A binder for this site on a KilA-N domain-containing protein from Neisseria had to cover a broad patch of aromatic and aliphatic side chains while accommodating the polar and charged groups around it. Burying greasy surface is generally favorable, but burying a polar group without a partner is costly.

The target sequence was: MNQVQSFNFGNIAVSFREDGYLNATQIAAHFGKLPKDYLKTEQTQQYISALAESLSERTKILTDENQLVIVKKGNSKNFTQGTWLHPKLAIHFARWLDPKFAVWCDEQIEALLNGKVSDGPAAKTTA

The starting binder, a 71-residue minibinder, was: NNNSSKKIPETKIQYLLIKILFLTYGLEKTKDPKEKEKILKELEKLARYMAKNEQLDKMRRRVLKIIKKFR

Co-folded model of the target and the binder:
């Protein structure tokens, strides 16, 4: 029954569902923003539509836009209040929060995917 | 622990990326040693999970570097 994992870092709260959904409300508040402001833009709505189409094509299962953004109201033992974003939408959302944060996120993702182990010229030049 | 050639689902990779992103952000922002240790322990757990599949090895190596930087 424990489907949510939460972390608190000073005034930052971050919660994840085990299936990867991210609580956008908690993170947006740290940046002084609201998830509704992200969701209301035409660019975001077009992105959500394209993502739902892409996922539907890849899984051969119709993915509704309502599965990418889940709004829960009221806290209970079984769920946490907030706007929850599918993992693939969550990265797009993270880049919207702040331009410096977006650049930082892109750098971290690149390093994570490429396994970068040095911060400059290689300490050793041979393979 | 057999490193088969099975591909990790893209959604799982995105989940790992997002989680590591925000945990690392928390490491850079917090000044509380208790919060730092909690984050570091979670990153170590993720690294152990990633050791189970060679397709995650690049990501695992980066996470280990992050852990070392903040310990």
């Amino acid at each position: 029954m424990n489907q949510v994992q939460s972390f608190n870092f000073g005034n930052i709260a971050v919660s994840f569902r085990e299936d990867g959904y991210l609580n956008a409300t908690q993170i947006a508040a740290h940046f002084g923003k609201l998830p509704k402001d992200y969701l209301k833009t035409e660019q975001t709505q077009q992105y959500i539509s394209a993502l739902a189409e892409s996922l539907s094509e890849r899984t051969k299962i119709l993915t509704d836009e309502n599965q990418l953004v889940i709004v829960k109201k009221g806290n209970s033992k079984n769920f946490t209040q907030g706007t929850w974003l599918h993992p693939k939408l969550a990265i797009h959302f993270a880049r919207w929060l702040d331009p410096k944060f977006a650049v930082w996120c892109d750098e971290q993702i690149e390093a994570l995917l490429n396994g970068k182990v040095s911060d400059g010229p290689a300490a050793k030049t041979t393979a | 622990n057999n490193n088969s050639s099975k591909k990790i689902p893209e959604t799982k990779i995105q989940y790992l990326l997002i989680k590591i992103l925000f945990l690392t952000y928390g490491l850079e922002k917090t000044k509380d040693p208790k919060e730092k240790e909690k984050i570091l322990k979670e990153l170590e757990k993720l690294a152990r999970y990633m050791a189970k599949n060679e397709q995650l090895d690049k990501m695992r190596r980066r996470v280990l570097k992050i852990i070392k930087k903040f310990r």

The binder's first helix lay across the patch, with its second and third helices reaching the edges. Every structure and every effect on binding described here came from computation rather than experiment. Each design was built on the best so far, the incumbent, and compared with it.

The first design combined E10V, M59A and R62E. Binder Glu10 had formed salt bridges with target Arg58 and Lys88, Met59 had touched target Leu112, and Arg62 had hydrogen-bonded to target Gln108. The design was predicted to bind more weakly and was dropped. The salt bridges and hydrogen bond disappeared, a plausible cost, though no single substitution could be blamed.

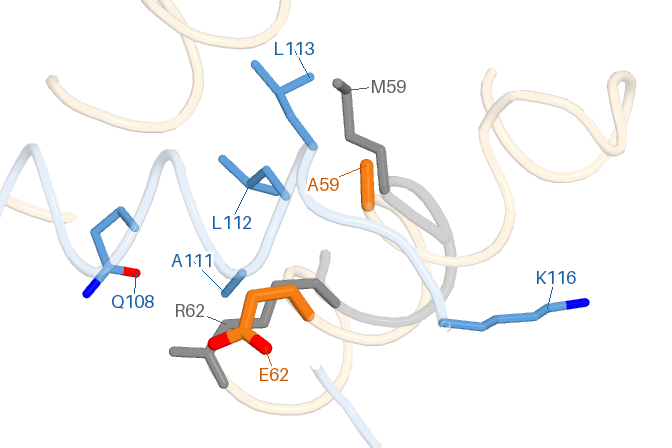
R62E and M59A near target Gln108, Ala111 and Leu112, with old side chains gray, new ones orange and target residues blue. Throughout, dashed lines are the polar contacts of just the one model drawn; only those that persist from model to model count as bonds in the text.

Next came T24I, R62N and K65L. Thr24 had rested against target Trp104, Arg62 against target Gln108, Ala111 and Leu112, and Lys65 against target Val117. Predicted binding tightened, and this became the incumbent. Ile24 reached both Trp104 and Leu112, Asn62 hydrogen-bonded to the backbone of Ala111 and Leu112, and Leu65 had no lasting partner. A greasier residue beside the tryptophan may have helped, but the credit could not be divided.

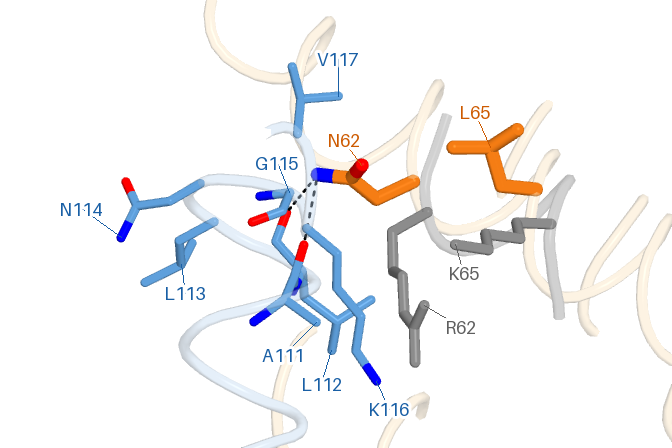
R62N and K65L beside the target stretch from Ala111 to Val117.

Y15K replaced a first-helix tyrosine that lay against target Phe16, Gly20 and Pro87. The model predicted weaker binding. The lysine kept Gly20 and Pro87 and reached target Asp19, but lost Phe16, suggesting that a flexible, charged chain was a poor stand-in for a ring.

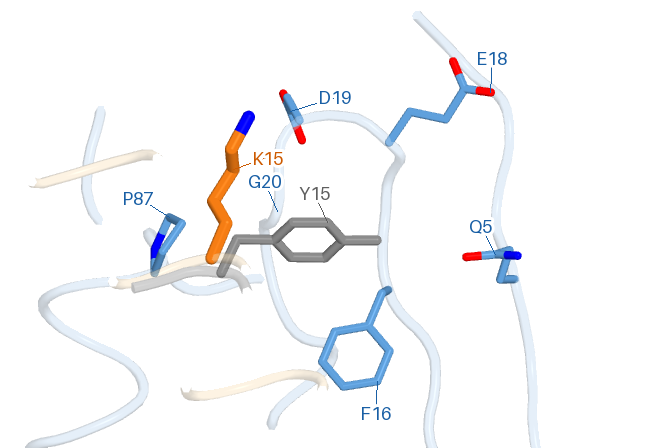
Y15K among target Phe16, Asp19, Gly20 and Pro87.

Q14I, Y25L and E42W were tried together. Gln14 had touched target Pro87 and Lys88. Tyr25 had met target Ile12, Phe101 and Trp104 and hydrogen-bonded to His30, while Glu42 had hydrogen-bonded to target Gln5 beside Phe7. This design was predicted to bind far more weakly. It could not be placed reliably on the target, so contacts offered no explanation.

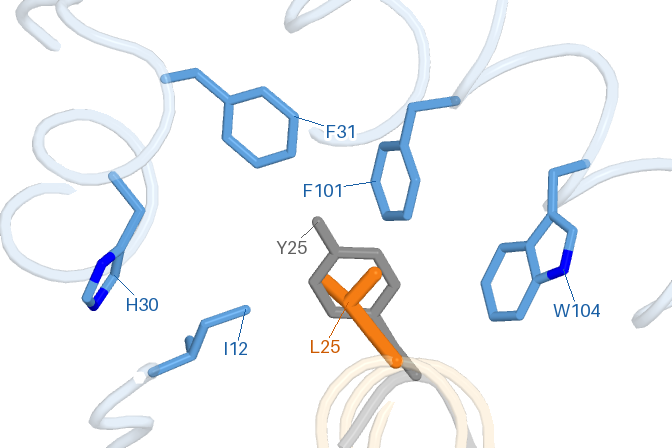
Y25L with target Ile12, His30, Phe101 and Trp104.

K19M altered a lysine that hydrogen-bonded to target Gln5 and lay along Phe7 and Phe16. Binding was predicted to weaken. Methionine preserved the contact with both rings but not the hydrogen bond, so the lysine's amino group probably contributed something its hydrocarbon stem could not.

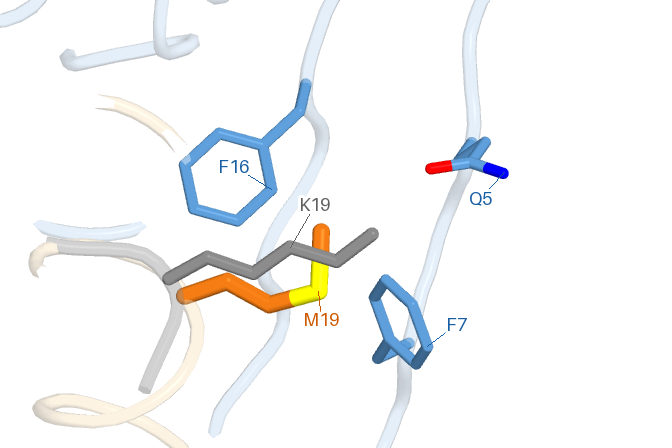
K19M beside target Gln5, Phe7 and Phe16.

Another design joined Y15L, I24E and K45H. Tyr15 had contacted target Phe16, Gly20 and Pro87, and Ile24 target Trp104 and Leu112; Lys45, in the second helix, had no regular partner. Much weaker binding was predicted, and no dependable complex emerged. A carboxylate against hydrophobic surface was one possible cause, the missing ring another.

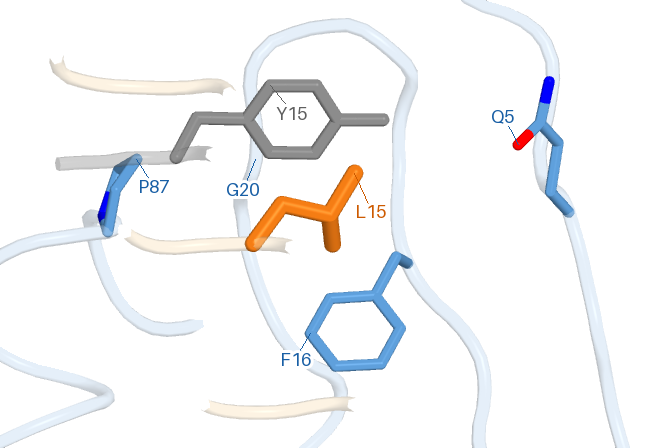
Y15L near target Phe16, Gly20 and Pro87.

Q14R, Y15F and L21E changed the two residues beside target Pro87 and a leucine nestled against target Cys105, Gln108 and Ile109. Predicted affinity fell sharply, and the binder's position became uncertain. Burying glutamate was a likely liability, so the result said little about the conservative Y15F.

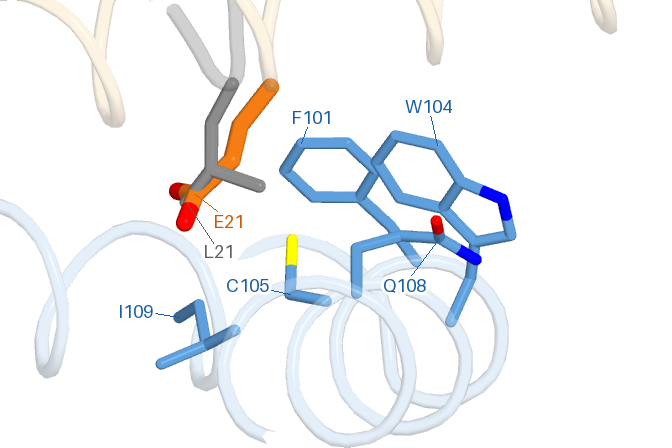
L21E facing target Trp104, Cys105, Gln108 and Ile109.

T11Q, E35N and N62L involved one position in each helix. Thr11 had touched target His86 and Pro87, Glu35 had grazed target Asn8 and Phe9, and Asn62 had bonded to the target backbone. The design was expected to bind far more weakly. Leucine cannot make side-chain hydrogen bonds, but without a trustworthy model of the complex the cause stayed open.

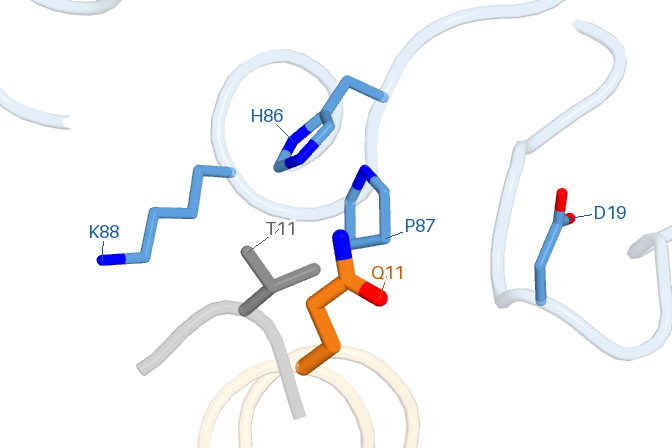
T11Q near target His86, Pro87 and Lys88.

With E10Y, I18V and K19V, the residues replaced were Glu10, paired with target Arg58 and Lys88; Ile18, against target Ala90 and Ile91; and Lys19, bonded to target Gln5. The prediction was for much weaker binding, with no well-defined arrangement. Lost polar partners could have contributed, as could valine's short reach and modest helix propensity.

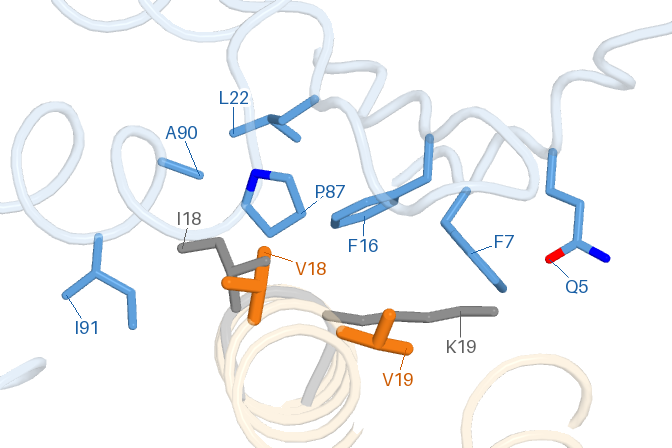
I18V and K19V with target Gln5, Phe7, Phe16, Ala90 and Ile91.

L65K restored the original lysine at a third-helix position where leucine had no lasting target contact. Predicted binding was essentially unchanged, and the incumbent stayed. The lysine found no steady partner either, suggesting that K65L had added little earlier.

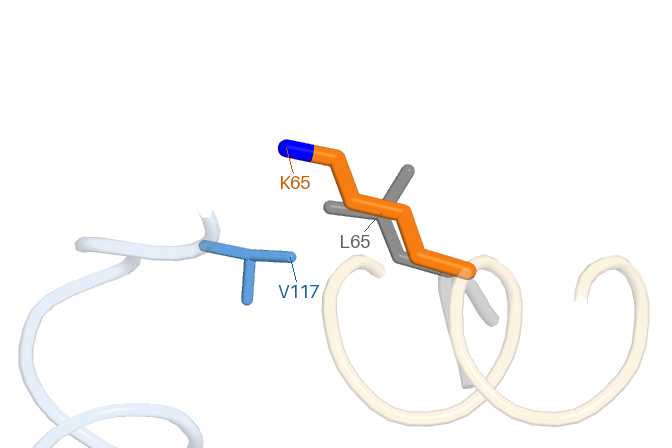
L65K near target Val117.

Y25L was then tested alone, removing the ring that met target Ile12, Phe101 and Trp104 and the hydroxyl that bonded to His30. The design was predicted to bind far more weakly. Leucine touched target Phe9, Phe101 and Trp104 but could not bond to His30, and binder Glu28 lost a hydrogen bond to Trp104. This pocket apparently needed more than hydrophobicity, and Y25L might have sufficed to explain the earlier three-substitution result.

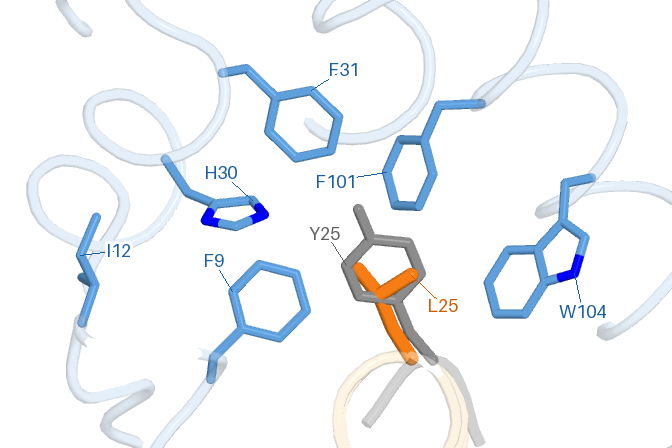
Y25L among target Phe9, His30, Phe101 and Trp104.

Q14L, I20T and I24V followed. Gln14 had adjoined target Pro87 and Lys88, both isoleucines had touched target Leu112, and Ile24 had also met Trp104. Computed binding was much weaker. The binder shifted: Leu14 additionally reached target Ile91, while Thr20 and Val24 met Trp104, and they and binder Leu17 no longer touched Leu112. Uncovering that leucine may have outweighed the new contacts.

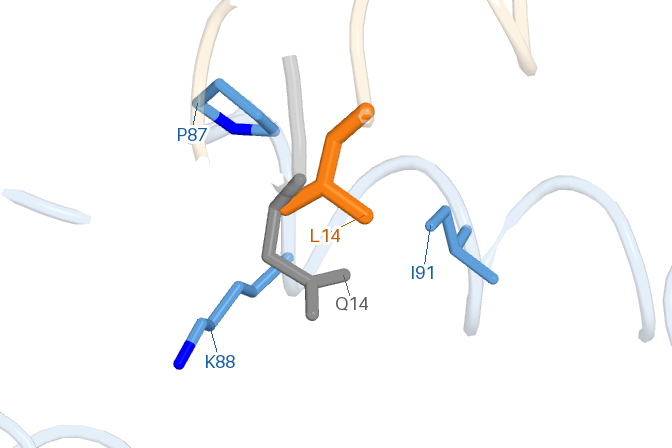
Q14L beside target Pro87, Lys88 and Ile91.

Y15L returned alongside I18Y and E35P. Tyr15 had lain against target Phe16, Gly20 and Pro87, Ile18 against target Ala90 and Ile91, and Glu35 loosely by target Asn8 and Phe9. A large loss of affinity was predicted, and no credible placement was found. Crowding at position 18, a missing ring at 15 or proline in the second helix could each have been responsible.

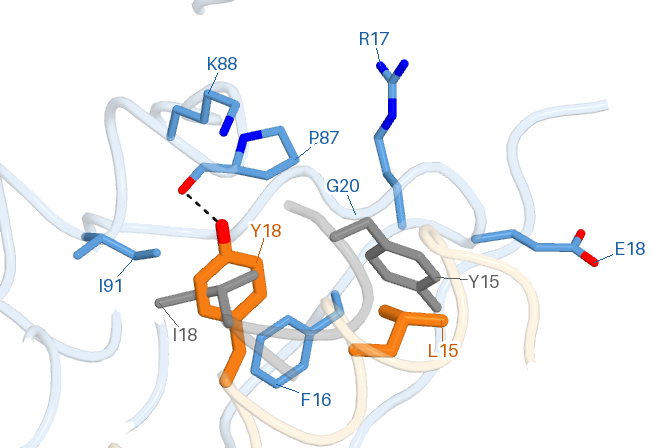
I18Y and Y15L near target Phe16, Gly20, Pro87 and Ile91.

L21R, L23D and K45Y replaced the leucine against target Cys105, Gln108 and Ile109, the leucine against target Phe7, and a lysine without a regular partner. This design was predicted to bind far more weakly and had no reliable bound structure. Charges on the hydrophobic face of the first helix were the likeliest problem.

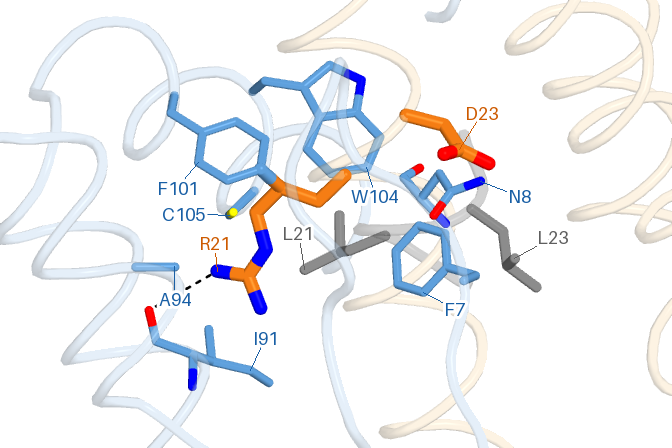
L21R and L23D with target Phe7, Phe101, Trp104 and Cys105.

Another combination was L21I, N62R and L65K. Leu21 had contacted target Cys105, Gln108 and Ile109, Asn62 had bonded to the target backbone, and Leu65 had been unengaged. Tighter binding was predicted, making this the incumbent. Ile21 exchanged Cys105 for target Trp104, Arg62 lay against target Ala111 and Leu112, and Lys65 brushed target Val117. Binder Met59 also gained a backbone hydrogen bond to Leu112. Since L65K alone had been neutral, the gain probably came from position 21, position 62 or both.

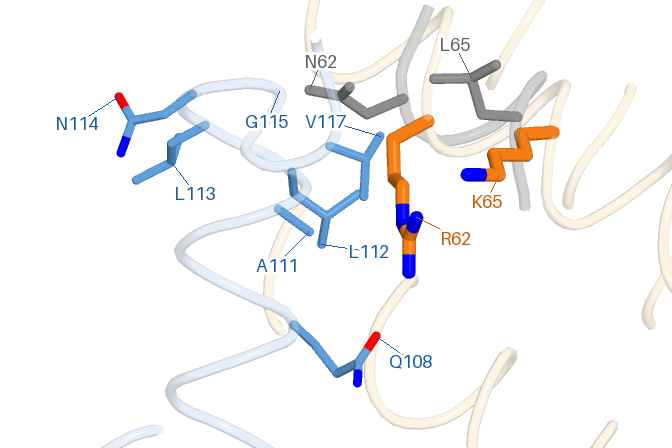
N62R and L65K along target Ala111, Leu112 and Val117.

E42I changed the second-helix glutamate that hydrogen-bonded to target Gln5 and touched Phe7. The design was predicted to bind more tightly and took over as incumbent. Isoleucine gave up the hydrogen bond and retained the Phe7 contact. A nonpolar neighbor presumably suited that ring better than a carboxylate, which is costly to strip of water.

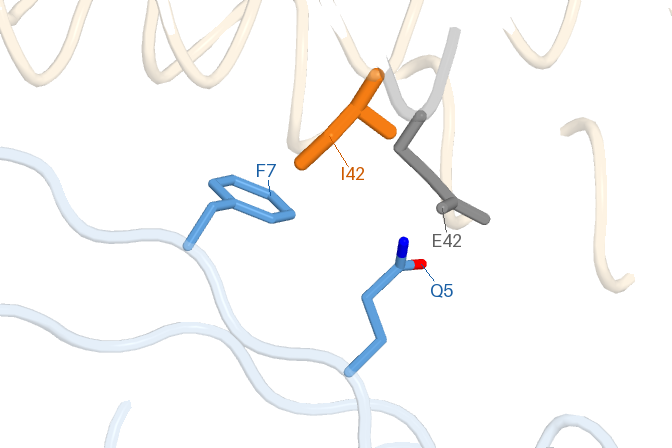
E42I beside target Gln5 and Phe7.

K19Y, E35R and K58V came next. Lys19 had bonded to target Gln5 beside Phe16, Glu35 to the backbone of target Gly10, and Lys58 had lain along target Leu113, Asn114 and Gly115. Predicted binding weakened greatly. Tyr19 touched target Phe7 and Phe16 without bonding to Gln5, Arg35 only skimmed the surface, and Val58 fell short of Gly115. Binder Arg62 also lost its bond to the backbone of target Lys116. The missing hydrogen bonds may together have explained the drop.

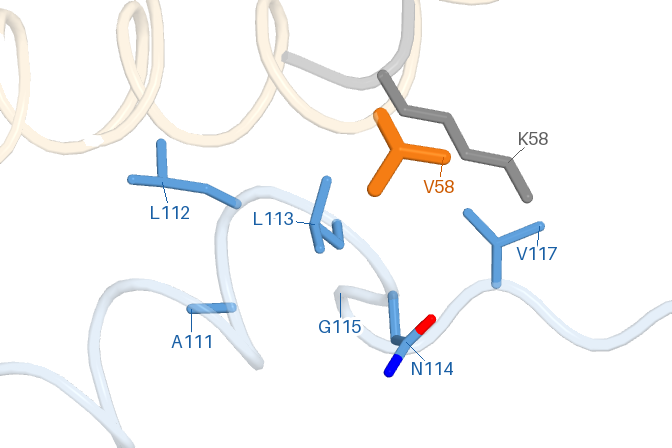
K58V near target Leu113, Asn114 and Gly115.

L23F enlarged the leucine resting against target Phe7. Weaker binding was predicted, so the incumbent remained. Phenylalanine touched the same ring and nothing new, and the contacts did not explain the loss.

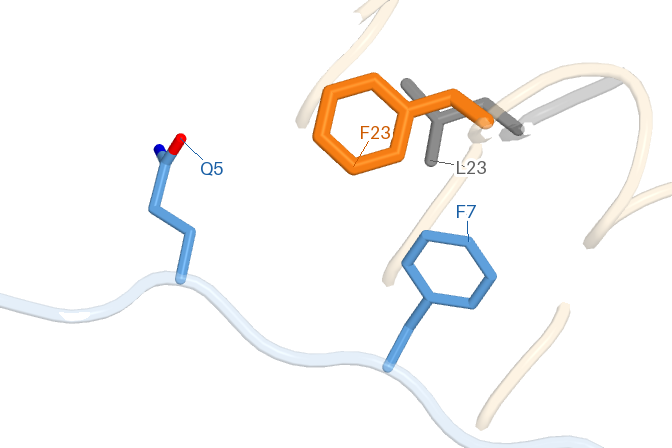
L23F beside target Gln5 and Phe7.

The best design overall was the one produced by E42I, and its sequence was: NNNSSKKIPETKIQYLLIKIIFLIYGLEKTKDPKEKEKILKILEKLARYMAKNEQLDKMRRRVLKIIKKFR

With positions 62 and 65 restored, it differed from the start only by L21I, T24I and E42I. It was predicted to bind far more tightly than the starting binder, with a confidently modelled interface.

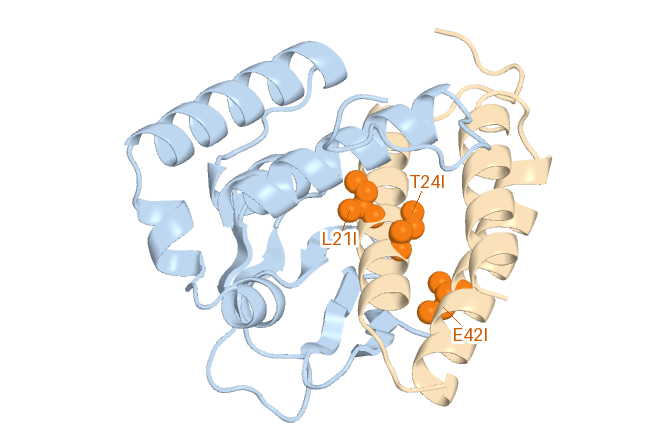
The final complex, with the target pale blue, the binder pale orange and the side chains that differ from the start as orange spheres.

Overall, the predictions favored a first helix with an aliphatic face: binder Ile18 against target Ala90 and Ile91, Leu17 and Ile20 against target Leu112, and Ile21 and Ile24 against target Trp104. Beside target Phe7, they preferred leucine to phenylalanine at binder position 23 and isoleucine to glutamate at 42. Single substitutions supported keeping binder Tyr25 in the aromatic pocket by target His30, Tyr15 against target Phe16, and Lys19 bonded to target Gln5. At the edges, binder Glu10 paired with target Arg58 and Lys88, and binder Arg62 and Lys69 with target Asp119, though their individual worth was not isolated; position 65 tolerated lysine or leucine. The predictions argued against giving up either tyrosine or Lys19 and, on the less direct evidence of combined substitutions, against charge at binder positions 21, 23 and 24 or smaller side chains around target Leu112.